# Mutating a minibinder against a GntR-type protein

The target is the HTH gntR-type domain-containing protein from Actinocatenispora.

Target sequence, possibly one domain of the protein: MEAVPDIEVPKWEQIALDVEKQIRSGAYQPGQRVMSENTIAQAYGVARGTARRAIAGLVEWGMVRVRPRQGVYAAPRESWRKPA

Starting minibinder: GISSEVPDVDPDSVTVIFKFKNKKGKKITMAVLFKKVEGGNYEFTLLNKSFISKKDLKEFKKALEKYMKNSKKFKKLMKKLLQ

Predicted complex (target, then binder):
């Protein structure tokens, strides 16, 4: 059995990359609500602080926007960071 | 009436957390995005699937599809969540 090596990528970044993939693949369209902090924590089995940091990373990458009291939304395509 | 500062831009989709117990008794959490399609049906996307083993994913997909096909409870849930 071959494991995927993630030895240099923190957990929050692994999660953020997975959510970025969901947005780029069209599972979330621009303007659509993405998973909340709490939903991310449950789905990925991590502490809420780790989920919060993943969302912060997605904001920094231009992939999501936080609307206070309303949630986290997929950002317009114009703001997305360039694909790797 | 409800007022909102930001309109809900995805009224035909919802994310639901499912807790599933595999054949070995391991509890698995899946975040599932349901999207309404024509004909009153739903399609789903397994949001955190990259973090779940292929075996557990296969078991979960079978259980989910059976639940969606056979469950009045599922249809009631979707109606409630997408209103």

Every structure and effect described here is a model's prediction, plausible but untested by experiment.

1. Does D to E at position 10 weaken or strengthen predicted binding? The binder's D10, on strand 1, only grazes target Q32 and R33. The mutation strengthens it greatly and becomes the baseline, the design that subsequent mutations are made in and compared with. E10 lies against target R33 and forms a salt bridge, probably because the extra methylene brings its charge within reach. Binder T29 also gains contact with target A43.

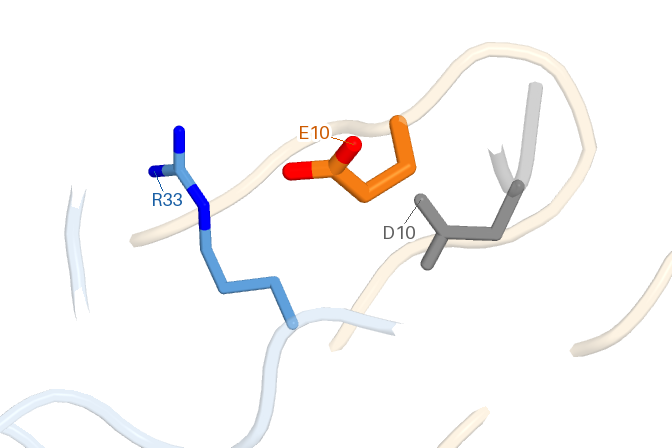
D to E at position 10 near target R33, with the old binder laid onto the new pose: old side chain gray, new one orange, target blue. In every panel, a dashed line is a polar contact in that particular model; the description keeps to bonds found in a majority of the models.

2. How do I to F at position 17, S to G at 50 and F to V at 51 look together? On strand 2, I17 touches target T39. In a loop, S50 hydrogen-bonds to target D18, and F51 nestles among target Q14, I15, D18 and Y44. Very poor: predicted binding deteriorates sharply, and the baseline stays. The model cannot place this binder reliably, so no single mutation can be blamed.

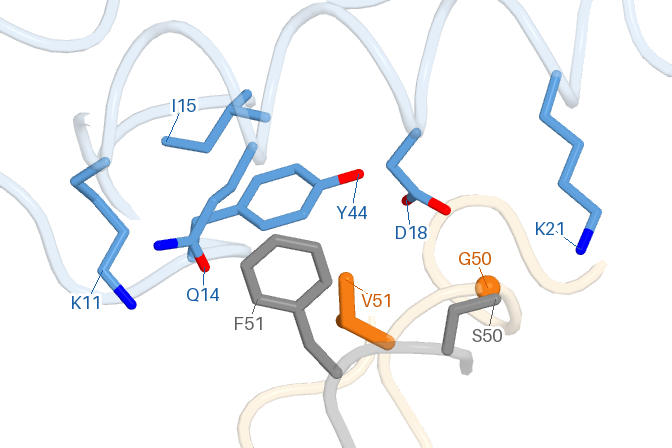
F to V at position 51 and S to G at 50, near target Q14, I15, D18 and Y44.

3. If you tried S to K at position 50, replacing the serine that bonds to target D18, what would you anticipate? A steep predicted decline, so serine stays. The lysine lands near target K21, and repulsion between their positive charges likely outweighs a new hydrogen bond from binder D8 to target T39.

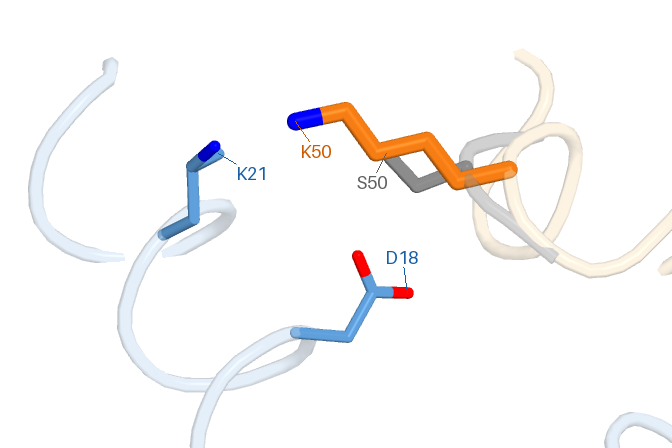
S to K at position 50, beside target D18 and K21.

4. Does F to H at position 51, changing the ring that meets target Q14, I15, D18 and Y44, enhance binding? No, it reduces modelled binding and is dropped. Histidine loses I15 while keeping the others, and binder D8 again bonds to target T39. A smaller, more polar ring probably covers this partly hydrophobic patch less well.

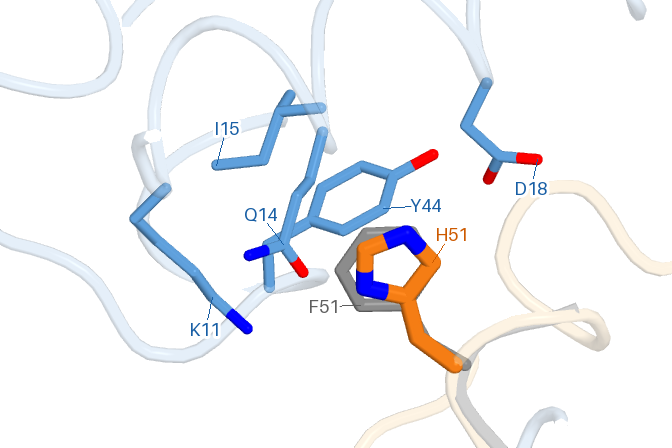
F to H at position 51, with target Q14, I15, D18 and Y44.

5. Would F to M at position 51, offering that same patch a flexible hydrophobic chain, make the binder stick better? No, binding is predicted to worsen, and phenylalanine stays. Methionine keeps only target Y44, though the bond from binder D8 to target T39 reappears. The patch seems to need phenylalanine's breadth as well as its greasiness.

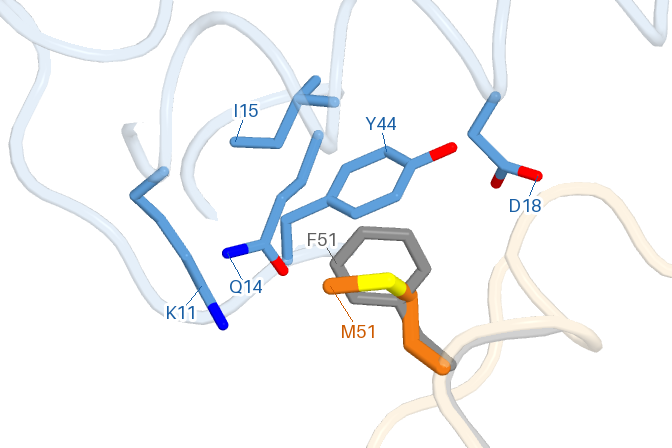
F to M at position 51, with target Q14, I15, D18 and Y44.

6. How is binding affected by L to I at position 33, where the strand 3 leucine rests on target A27 and Y28? Very negatively, the model predicts, so the baseline holds. Isoleucine merely brushes target A27, Y28 and Q32. It has the same atoms as leucine but branches nearer the backbone, which likely puts its bulk in the wrong place.

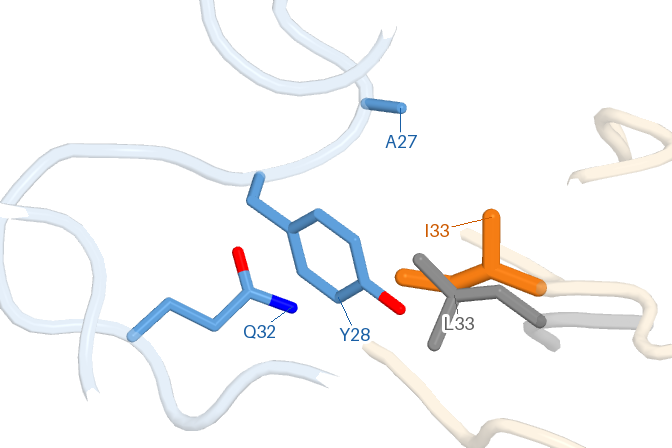
L to I at position 33, facing target A27, Y28 and Q32.

7. Does V in place of L at position 33, again opposite target A27 and Y28, weaken or strengthen binding? It weakens computed binding severely and is discarded. No dependable bound arrangement emerges, leaving no contacts to read, but valine shares isoleucine's early branch and is shorter still.

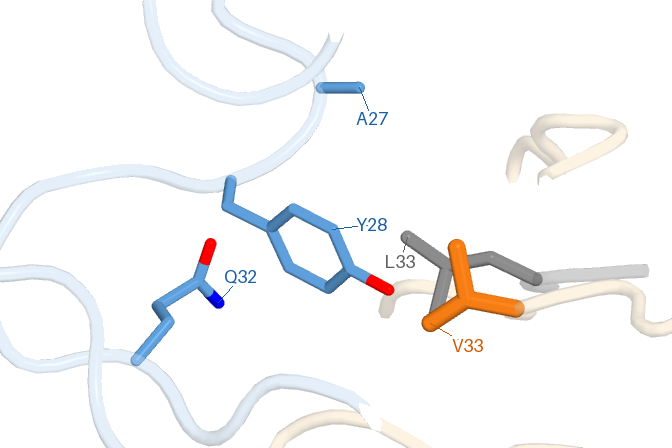
L to V at position 33, facing target A27, Y28 and Q32.

8. How does S to M at position 50 look, with an uncharged chain replacing the hydroxyl that bonds to target D18? Poor: predicted binding falls a long way, so serine remains. Methionine leans on D18 without the hydrogen bond. Taken with the lysine result, this suggests that a small polar residue suits this charged spot.

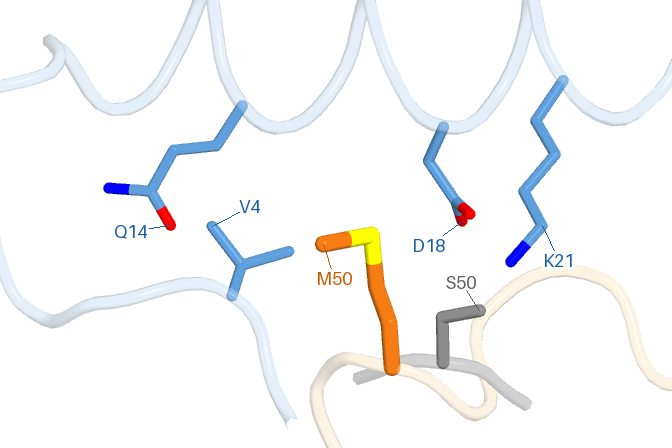
S to M at position 50, near target Q14, D18 and K21.

9. What would you expect from L to M at position 33, swapping the leucine on target A27 and Y28 for an unbranched chain? Essentially no change in predicted binding, and the baseline keeps leucine. Methionine preserves both contacts, presumably because it has the reach and flexibility to fill the same space.

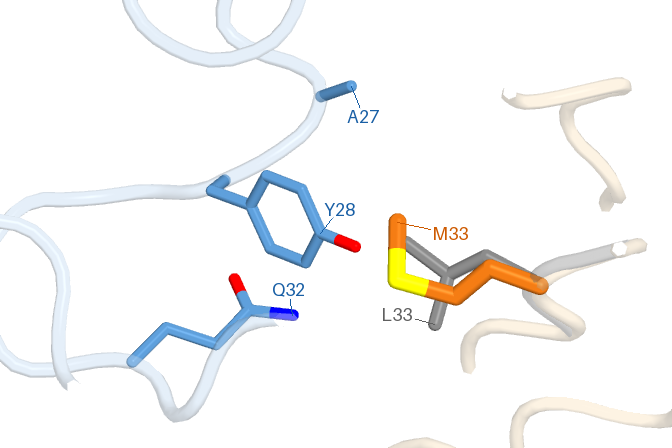
L to M at position 33, facing target A27, Y28 and Q32.

10. Does E to R at position 5, reversing a strand 1 charge that only skims target Q42, enhance binding? No, it greatly reduces predicted binding and is set aside. Arginine finds no consistent partner on the target, and the contacts do not explain so large a loss.

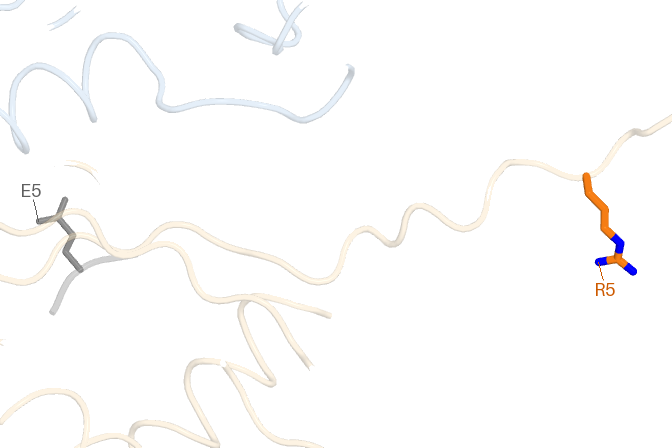
E to R at position 5, with the old binder laid onto the new pose and no target residue near enough to draw.

11. Does K to R at position 35 make the binder stick better? This strand 3 lysine hydrogen-bonds to the backbone of target G26 and A27. Yes, modelled binding improves, and R35 joins the baseline. Arginine keeps the A27 bond and trades G26 for target Q32, perhaps because its broad guanidinium group can donate hydrogen bonds in several directions.

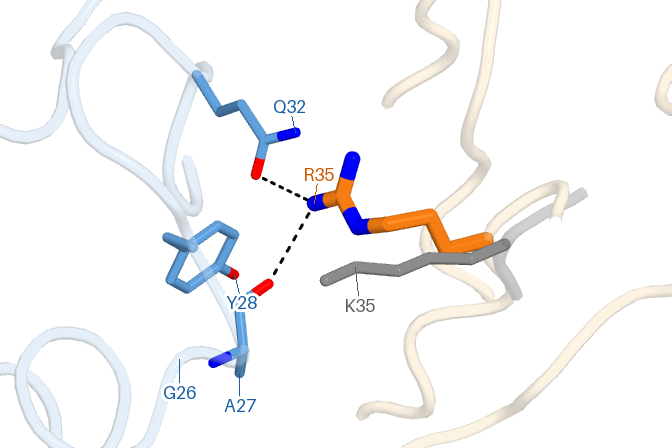
K to R at position 35, near target G26, A27, Y28 and Q32.

12. How is binding affected by E to D at position 10, L to K at 33 and R to K at 35? In the baseline, E10 pairs with target R33, L33 touches target Y28, and R35 bonds to target A27 and Q32. Very negatively in the prediction, so none is kept. The model settles on no trustworthy complex. Two earlier gains are reversed while a charge replaces a hydrophobic contact, and these effects cannot be separated.

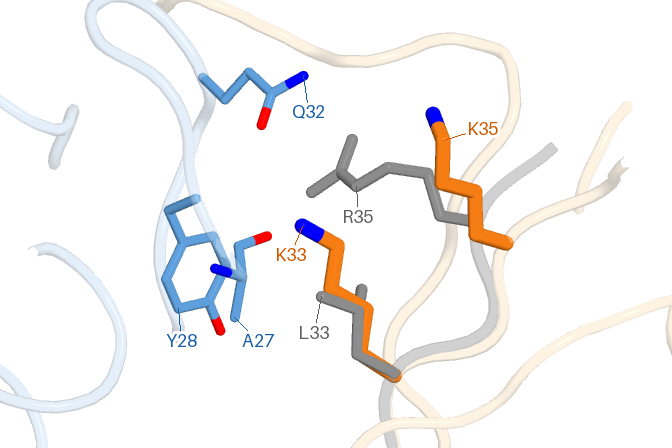
R to K at position 35 and L to K at 33, laid onto the earlier design's pose near target A27, Y28 and Q32.

13. Does L to H at position 33, replacing the leucine against target Y28, weaken or strengthen binding? It weakens predicted binding substantially, leaving the baseline unchanged. Histidine still touches Y28 and bonds to the backbone of target A27, which binder T45 now contacts too. However, binder R35 loses its bonds to target A27 and Q32, so the two side chains may compete for this loop.

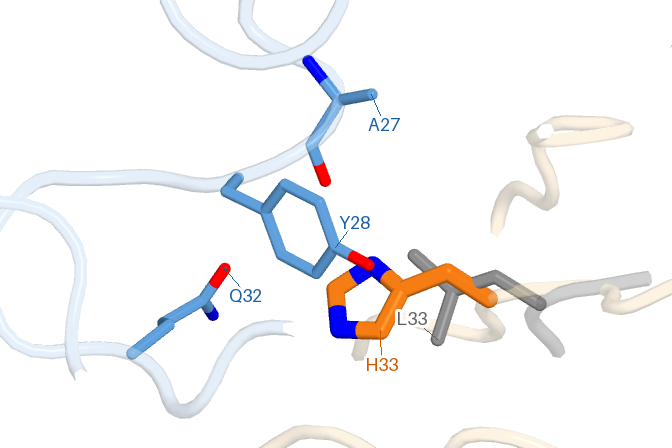
L to H at position 33, facing target A27, Y28 and Q32.

14. How does the combination of P to A at position 7, I to L at 17 and L to H at 33 look? P7 and I17 both rest on target T39, and L33 on target Y28. Promising: computed binding improves, and all three enter the baseline. A7 keeps the T39 contact, while L17 spreads across target T39, Q42 and A43. H33 again bonds to target A27, and binder R35 again loses its bonds. Since histidine alone hurts, one or both of the other mutations probably compensate, through wider packing or a strand freed of proline.

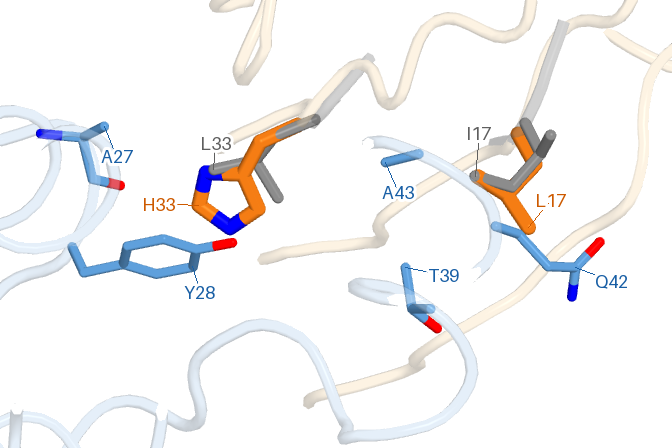
I to L at position 17 and L to H at 33, with target A27, Y28, T39, Q42 and A43.

15. If you tried E to G at position 10, removing the side chain that forms a salt bridge with target R33, what would you anticipate? The model predicts an improvement, and G10 is carried forward. Glycine hardly meets R33, but binder D8 now settles against target R33, M35 and S36. A more flexible strand may let D8 take over the job glutamate was doing.

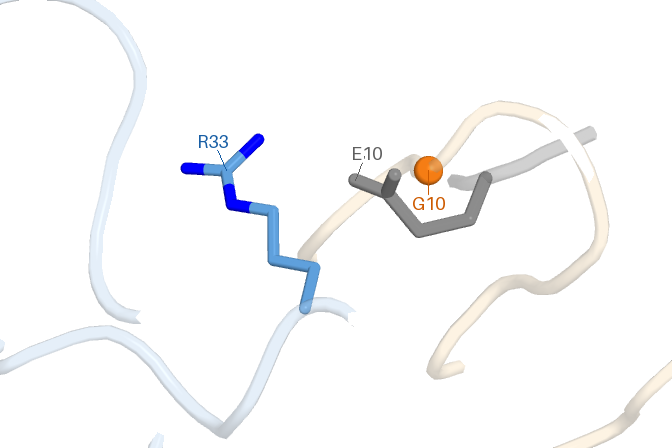
E to G at position 10, beside target R33.

16. Does combining G to Y at position 10, D to A at 12 and N to V at 48 enhance binding? G10 and D12 lightly brush target R33 and Q32, respectively, while loop residue N48 touches target A43 and Y44 and bonds to the A43 backbone. No, predicted binding drops steeply, and the baseline stands. Y10 lies on target R33, A12 has no lasting contact, and V48 just grazes target Q22. Binder L17 gains target A43, but D8 loses its packing against target R33 and M35, and V9 its backbone bond to R33. Disruption of either the strand or the loop could be responsible.

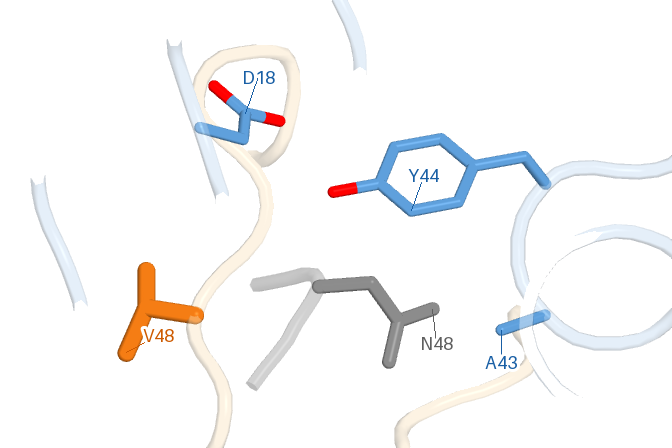
N to V at position 48, near target D18, A43 and Y44.

17. Would L to N at position 17, R to T at 35 and S to V at 50 make the binder stick better? L17 sits on target T39 and Q42. By now R35 only skims target G26, A27 and Q32, as S50 does target D18 and K21. No, binding is expected to be much worse, and the set is rejected. The binder's placement is too uncertain to interpret, though losing hydrophobic packing at position 17 is one possible cause.

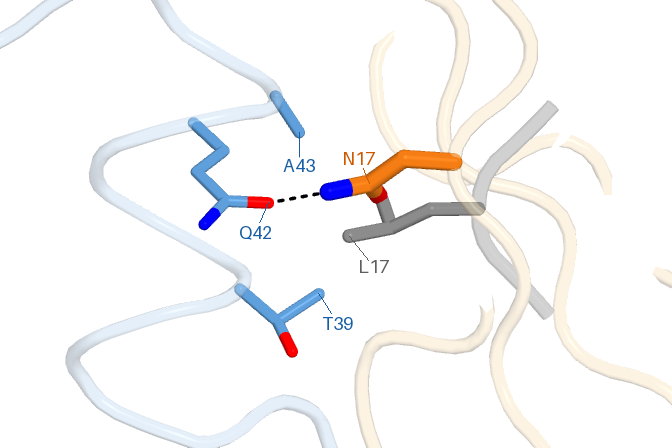
L to N at position 17, near target T39, Q42 and A43.

18. How is binding affected by K to E at position 19, R to L at 35 and N to E at 48? K19, on strand 2, bonds to target Q42, R35 brushes target G26, A27 and Q32, and N48 holds target A43 and Y44. Very negatively, by the model's estimate, so the baseline stays. E19 has no stable partner, L35 touches target Q32, and E48 makes a backbone bond to target Q22. Binder L17 picks up target A43, and K49 engages A43 and Y44. Against that, binder D8 and T29 lose their packing on target R33 and Q42, respectively, and H33 loses its bond to target A27. These scattered losses likely outweigh the gains.

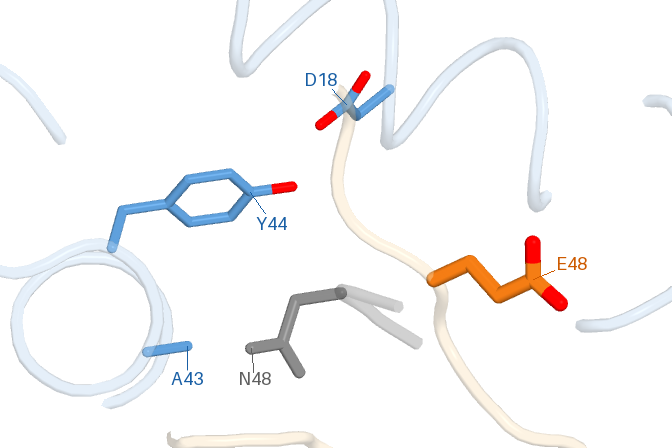
N to E at position 48, near target D18, A43 and Y44.

The best design overall comes from round 15 and is predicted to bind far better than the start, with a confidently modelled interface. It carries P to A at position 7, D to G at 10, I to L at 17, L to H at 33 and K to R at 35.

Final sequence: GISSEVADVGPDSVTVLFKFKNKKGKKITMAVHFRKVEGGNYEFTLLNKSFISKKDLKEFKKALEKYMKNSKKFKKLMKKLLQ

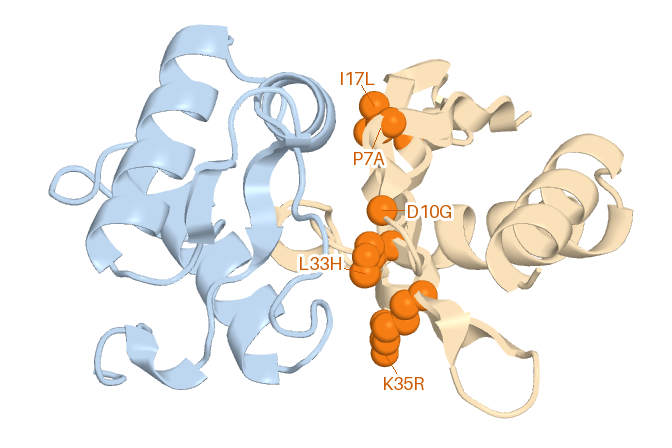
The whole final complex, with the target pale blue, the binder pale orange and side chains that differ from the start as orange spheres.

So what does this target want? In the binder's loop, the predictions favor a broad hydrophobic ring, F51, over target Q14, I15, D18 and Y44, with a small polar serine at position 50. Nearby, binder L47 covers target Q22, Y28 and M35, and N48 bonds to the backbone of target A43, though neither is tested alone.

Along strand 1, they favor an acid that reaches target R33: either E10 or, better in the later design, D8 with glycine at position 10. D8 also bonds to target S36 and T39, and binder V9 adds a backbone bond to R33. Binder A7, L17 and T29 cover the target helix bearing T39, Q42 and A43, with K19 donating a hydrogen bond to Q42. Facing target A27 and Y28, position 33 accepts leucine or methionine, while histidine succeeds only alongside A7 and L17. Arginine beats lysine at position 35, although its bonds fade once H33 arrives.

The predictions argue against isoleucine or valine at binder position 33, lysine or methionine at 50, histidine or methionine at 51, and arginine at 5.